The binder covers a surface made mostly of loops on its target, the anaerobic ribonucleoside-triphosphate reductase-activating protein from Bacteroidales. It is an 86-residue minibinder that meets this surface with two helices. All structures and outcomes here are computed predictions, untested by experiment.

Target sequence: MEESIIRVIDIVPGTSVDGPGLRTSIYVAGCRHRCAGCHNPQTWDFSQGVEMTVSDIMEVIEENGFNVTLTGGDPLYSLPAITPLVIAVAKAGYTIWLYTGFTYSRLLELPGIEKILPYIEAIVDGPFEADKRDASLHFRGSSNQRIIDVKKSLASGEVVTFEY

Starting binder sequence: HASPGLSKEYRPIIKELEAILEVLMEIDRSIHAAIMRLKWLVADSGDGEAVKEYKEQIAILEELKEDVQEIMRKIHKVIRRMRAAM

Predicted starting complex, target first:
Amino acid sequence: MEESIIRVIDIVPGTSVDGPGLRTSIYVAGCRHRCAGCHNPQTWDFSQGVEMTVSDIMEVIEENGFNVTLTGGDPLYSLPAITPLVIAVAKAGYTIWLYTGFTYSRLLELPGIEKILPYIEAIVDGPFEADKRDASLHFRGSSNQRIIDVKKSLASGEVVTFEY
Amino acid sequence: HASPGLSKEYRPIIKELEAILEVLMEIDRSIHAAIMRLKWLVADSGDGEAVKEYKEQIAILEELKEDVQEIMRKIHKVIRRMRAAM
Repeated sequence: MEESIIRVIDIVPGTSVDGPGLRTSIYVAGCRHRCAGCHNPQTWDFSQGVEMTVSDIMEVIEENGFNVTLTGGDPLYSLPAITPLVIAVAKAGYTIWLYTGFTYSRLLELPGIEKILPYIEAIVDGPFEADKRDASLHFRGSSNQRIIDVKKSLASGEVVTFEY
Repeated sequence: HASPGLSKEYRPIIKELEAILEVLMEIDRSIHAAIMRLKWLVADSGDGEAVKEYKEQIAILEELKEDVQEIMRKIHKVIRRMRAAM
């Protein structure tokens, strides 16, 4: 079976700022949101970073054994490419957090999103909004962003959030 | 394969290491907040000399953040090894 290739800007092999506990944060290249005041505008370019296979990424994850965060630009602009990675990470027993500039209602409309949602514990949704920025927020840059409890939201049909 | 003596000795040491890890995670988050505030100053400022200074401080703080994260990984590795021996 041919392995998926993901363009990875960086892997931070242990951070406390992209979800609970220590996590391996994977920065996927590419974003089209162009949020004013974006903290990582260098990540918008889809040609940034290096190509990595799912196996390459799993080796980095397994080195420390932390749970996983997908972020970067916006991983959902690479949804076909990240889908095998999400499945592999979940099957290895790690929890998954995903950061996106799409709101939850919008990301539910993305073709293929149903293939990853069951494997994701939390989605931090929404674009960065400079007029709502707040440095005291955990795991978020602006107060419009939410931490979606994916399992409970799917089960109830309503948006359910984590409180951090 | 695990020795009962090791389990007894390791439990309180693991608790101390976990307490250290919690403090380090809060330090990591505080450095992150400082970096975010500086990035906002970069975005808000039209003063090229001020922006240059803010970017220099961001670079130093990013290095410091990486150092803290490395310490956290090392402590976590010790905890994992101790738990595996229990």

At the start, the binder's first helix runs from target Ser16 and Val17 toward target His39 and Arg133. Its second helix lies against target Thr15, Leu22 and Phe66. Every change below is in the binder.

## Variant 1

Problem: What follows from p.Trp40Asp in the first helix?

Solution: The change is predicted to impair binding and is dropped. Tryptophan rests against target His39, Phe128, Arg133, Asp134 and Ala135. Aspartate retains the hydrogen bond to His39 and adds a salt bridge with Arg133, but packs against Arg133 alone. Binder Lys39 gains a hydrogen bond to target Asn40, while binder Arg37 leaves target Ala135. The new polar contacts apparently cannot replace the broad ring.

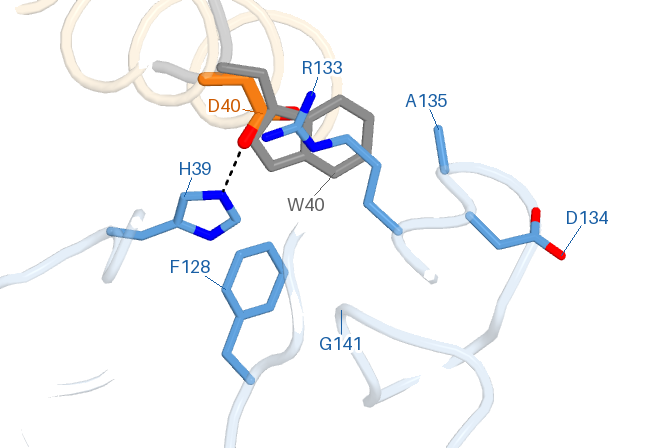
The p.Trp40Asp site, with the old side chain gray, the new one orange, and target residues including His39, Phe128 and Arg133 blue. Throughout, dashed lines are the polar contacts of just the one model drawn; the description keeps to bonds found in a majority of the models.

## Variant 2

Problem: How does p.Arg37Ile, a turn earlier in that helix, fare?

Solution: Predicted binding is about the same, so the starting design stays. Both side chains lie against target Ala135, suggesting that this contact needs no positive charge.

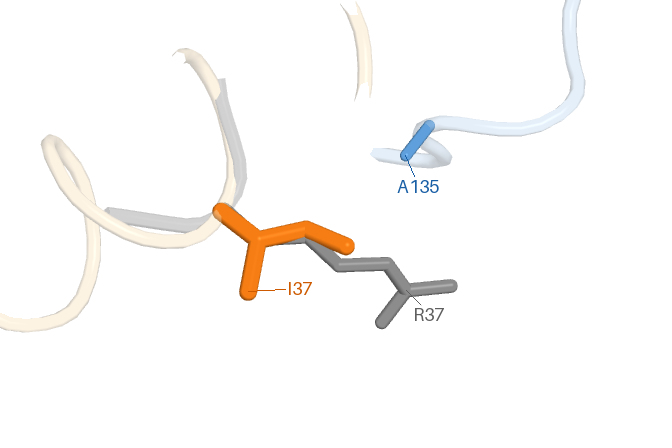
The p.Arg37Ile change beside target Ala135.

## Variant 3

Problem: What does p.Lys77Arg do in the second helix?

Solution: It is computed to be roughly neutral and is not kept. Neither residue touches the target steadily, which probably explains why exchanging these positive side chains matters little.

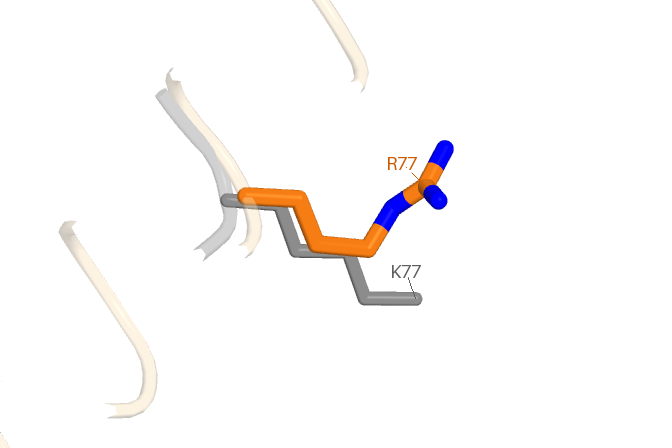
The p.Lys77Arg change, with no target residue near enough to draw.

## Variant 4

Problem: How does p.Trp40Gln, replacing the ring with a neutral amide, compare with the start?

Solution: This variant is predicted to bind far worse and is discarded. It cannot be placed reliably on the target, so its contacts are unknown. Loss of the ring's packing around target His39 and Phe128 is a plausible cause.

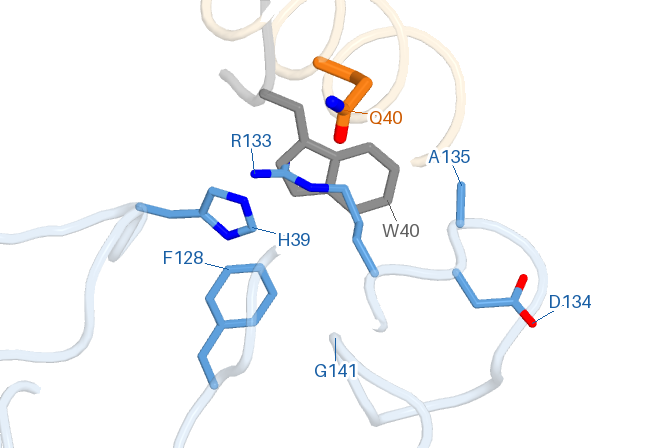
The p.Trp40Gln change near target His39, Phe128 and Arg133.

## Variant 5

Problem: What is the effect of p.Arg73Val in the second helix?

Solution: It is expected to enhance affinity, giving a new best design so far. Arginine lies against target Pro13 and Phe66, whereas valine only grazes target Gly14, Asn64 and Phe66. Binder Gln69 also loses its contact with target Gly14. These contacts do not explain the gain, though removing a long, flexible, charged side chain may lower the cost of docking the helix.

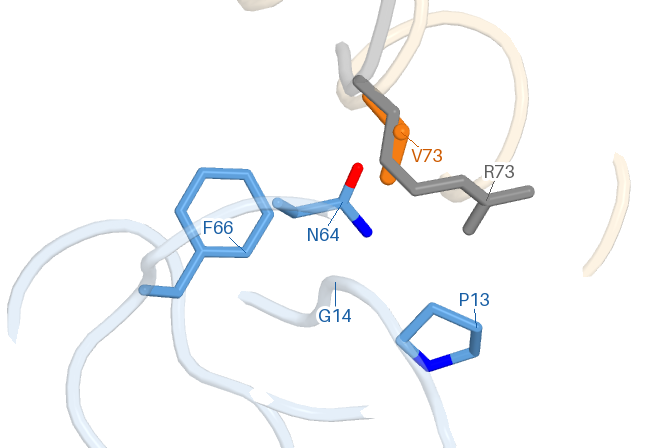
The p.Arg73Val change with target Pro13, Gly14, Asn64 and Phe66.

## Variant 6

Problem: With binder Val73 in place, what does p.Trp40Gln do?

Solution: It is predicted to weaken binding greatly, and Trp40 stays. Glutamine touches and hydrogen-bonds to target Arg133 but gives up the rest of tryptophan's contacts. Binder Met36 loses target Ala135, and binder Asp44 loses its salt bridge with target Arg133. The ring thus seems to support neighboring contacts too.

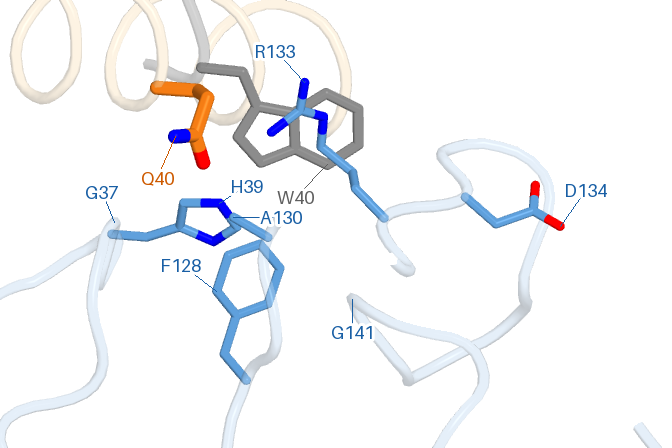
The p.Trp40Gln change amid target His39, Phe128, Arg133 and Asp134.

## Variant 7

Problem: How does p.Asp44Val, late in the first helix, affect the design?

Solution: The change is computed to be unfavorable and is set aside. Aspartate forms a salt bridge with target Arg133, while valine finds no lasting partner. Binder Trp40 picks up target Ala130 but loses its packing and hydrogen bond with target His39, and binder Met36 leaves target Ala135. The charge pair may help keep the tryptophan seated.

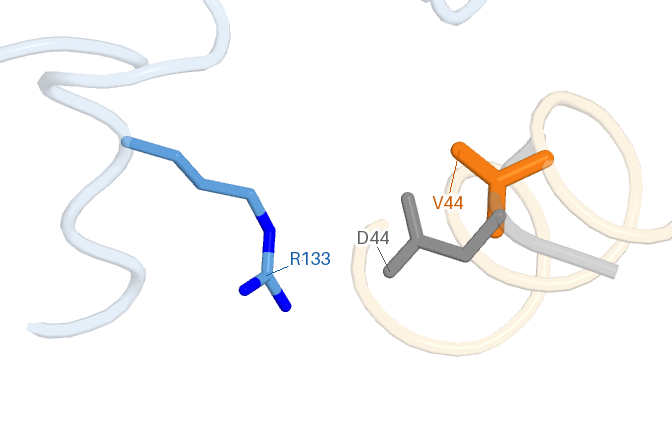
The p.Asp44Val change beside target Arg133.

## Variant 8

Problem: What happens with p.Arg29Gln, midway along the first helix?

Solution: Expected affinity hardly moves, and Arg29 remains. Glutamine preserves the hydrogen bond to the backbone of target Ser16 but lacks arginine's packing against target Ser16, Val17 and Phe139. That packing appears dispensable.

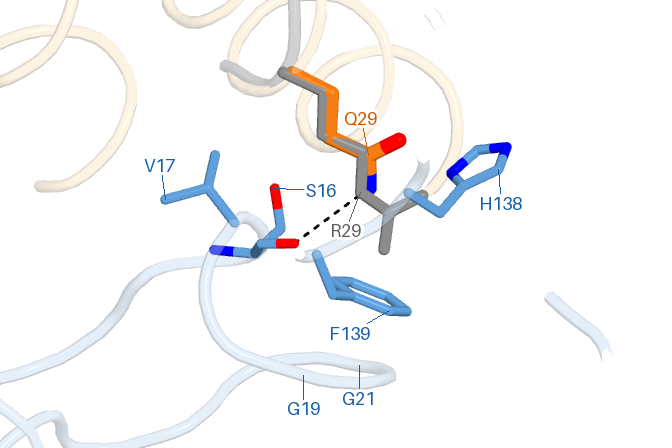
The p.Arg29Gln change near target Ser16, Val17 and Phe139.

## Variant 9

Problem: What about p.Arg29Lys, which conserves the charge?

Solution: This variant is predicted to bind about as well as the best design so far and is not adopted. Lysine still lies against target Ser16 and Val17, without the backbone hydrogen bond or the contact with target Phe139. The hydrogen bond also seems to be optional.

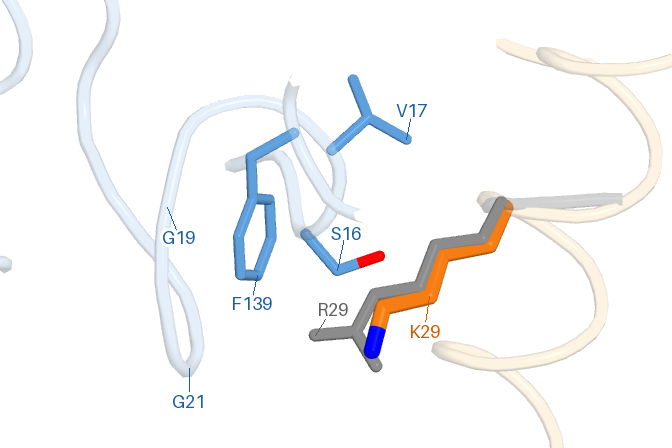
The p.Arg29Lys change with target Ser16, Val17 and Phe139.

## Variant 10

Problem: How does the nonpolar change p.Arg29Leu compare?

Solution: Predicted binding is again essentially unchanged, so arginine stays. Leucine contacts only target Val17. Since charged, polar and nonpolar replacements all fare similarly, this side chain probably contributes little.

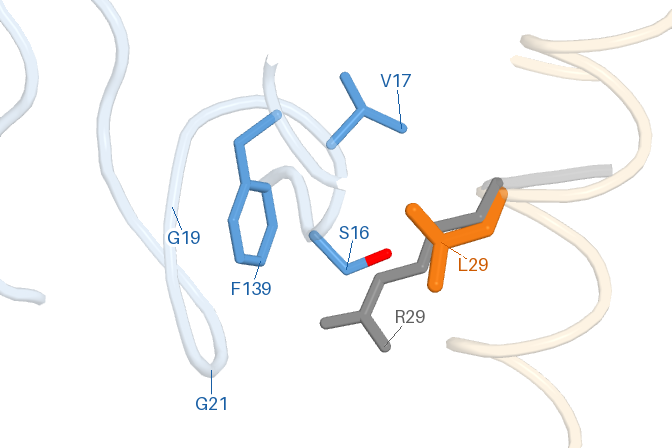
The p.Arg29Leu change alongside target Ser16, Val17 and Phe139.

## Variant 11

Problem: What results from p.Asp28Met at the adjacent position?

Solution: It is expected to reduce affinity and is rejected. Aspartate hydrogen-bonds to the side chain and backbone of target Ser16, while methionine merely brushes target Ser16 and Val17. Binder Met25 and Arg29 also lose their hydrogen bonds to Ser16, and binder Leu21 leaves target Leu22. Although Arg29 gains a contact with target His138, the disrupted polar network likely matters more.

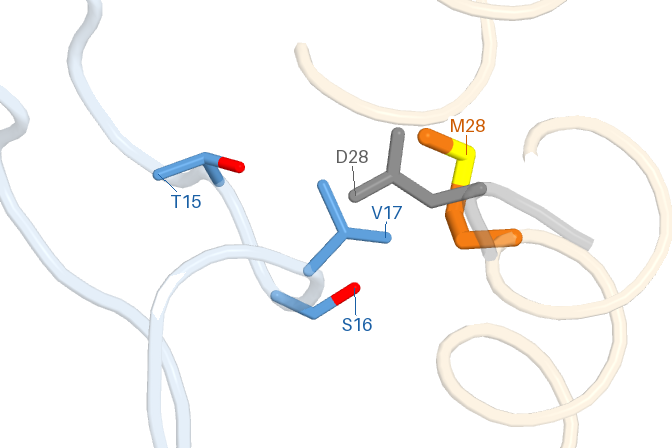
The p.Asp28Met change beside target Thr15, Ser16 and Val17.

## Variant 12

Problem: What comes of p.Lys39Phe, which adds a ring to the first helix?

Solution: The variant is predicted to bind worse, so lysine is retained. Both residues rest against target His39, but only lysine hydrogen-bonds to its backbone. Phenylalanine's side chain has no donor, which probably accounts for the loss.

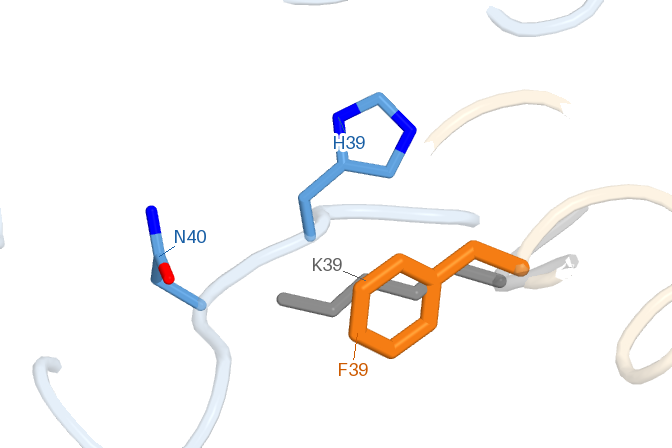
The p.Lys39Phe change near target His39 and Asn40.

## Variant 13

Problem: How does p.Trp40Ile, with its branched hydrophobic side chain, fare?

Solution: It is computed to be strongly unfavorable and is dropped. Isoleucine reaches only target Arg133, losing the hydrogen bond to target His39 and the wider packing. Hydrophobicity alone appears insufficient: like aspartate and glutamine, isoleucine lacks tryptophan's large, flat face.

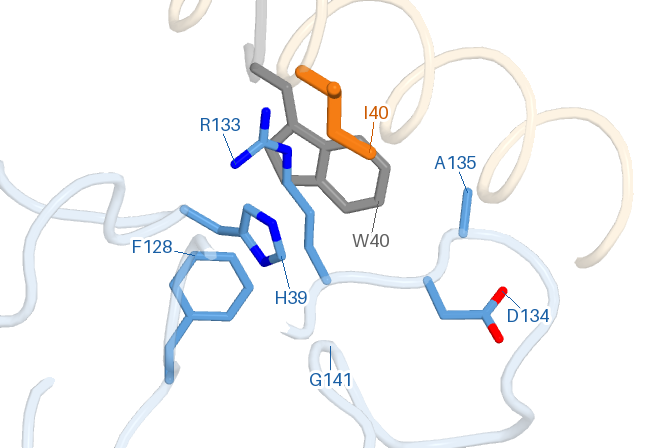
The p.Trp40Ile change among target His39, Phe128 and Arg133.

## Variant 14

Problem: What does p.Asp28Glu, lengthening the acid by one carbon, do?

Solution: The change is predicted to strengthen binding and joins Val73 in the best design so far. Glutamate keeps the hydrogen bonds to target Ser16, adds hydrogen bonding to target Thr15, and packs against target Thr15 and Val17. Its longer reach seems to outweigh the contacts lost elsewhere: binder Leu21 with target Leu22, binder Arg29 with target Val17, and the hydrogen bond from binder Gln69 to target Thr15.

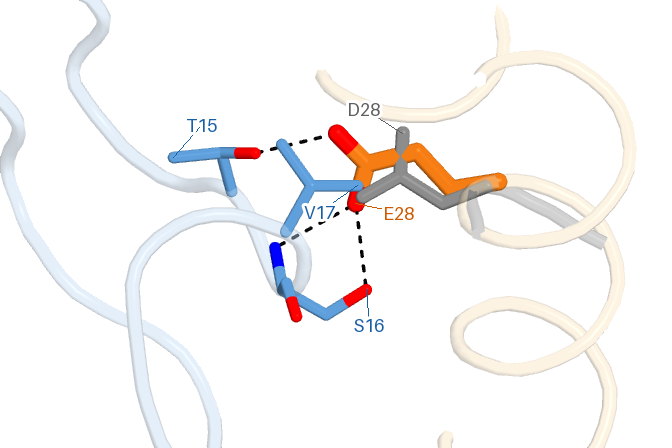
The p.Asp28Glu change with target Thr15, Ser16 and Val17.

## Variant 15

Problem: What is the effect of p.Lys77His in the second helix?

Solution: It is expected to leave affinity much the same and is not carried forward. Lysine only skims target Glu63 and Asn64, whereas histidine packs against Asn64 and hydrogen-bonds to it. Meanwhile, binder Met36 loses target Ala135. The effects may cancel, or the new contact may be worth little.

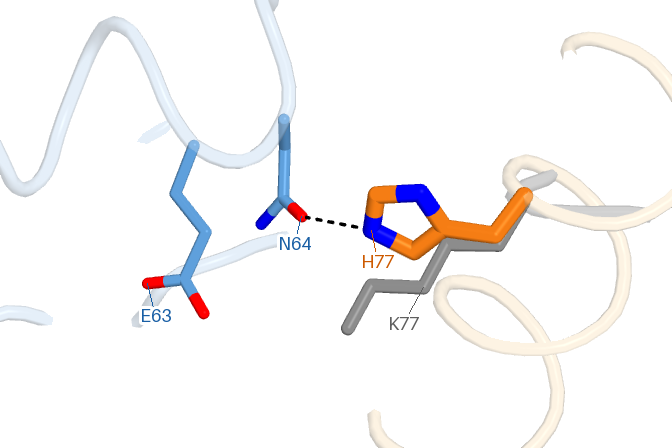
The p.Lys77His change beside target Glu63 and Asn64.

## What the target wants

The best design overall carries p.Asp28Glu/p.Arg73Val. It is predicted to bind far better than the start, with a confidently modelled interface.

Final binder sequence: HASPGLSKEYRPIIKELEAILEVLMEIERSIHAAIMRLKWLVADSGDGEAVKEYKEQIAILEELKEDVQEIMVKIHKVIRRMRAAM

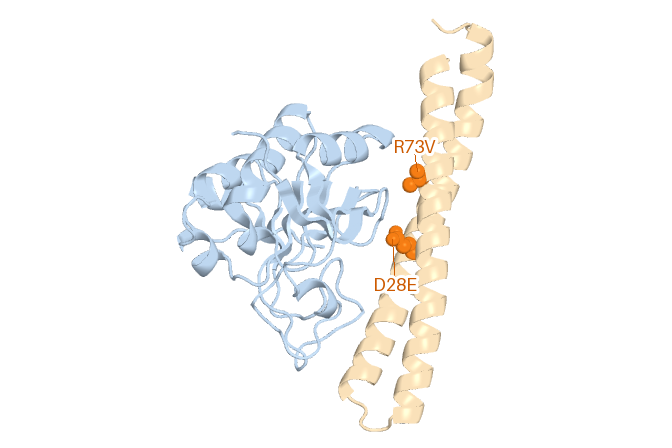
The whole final complex, with the target pale blue, the binder pale orange, and the changed side chains Glu28 and Val73 as orange spheres.

The predictions favor tryptophan at binder position 40 above all, spanning target His39, Phe128 and Arg133 through Ala135. Beside it, they favor binder Lys39 as a donor to the target His39 backbone and binder Asp44 as an acidic partner for target Arg133. At binder position 28 they favor an acid that hydrogen-bonds to target Ser16, preferably glutamate, which also reaches target Thr15. At binder position 73, compact valine is preferred to arginine.

Binder positions 29, 37 and 77 tolerate the changes tried. Binder Met25, His32, Met36, Gln69, Met72, His76 and Arg80 also contact the target, but their importance is untested. The predictions argue against shrinking Trp40 or placing nonpolar side chains at binder positions 28, 39 and 44.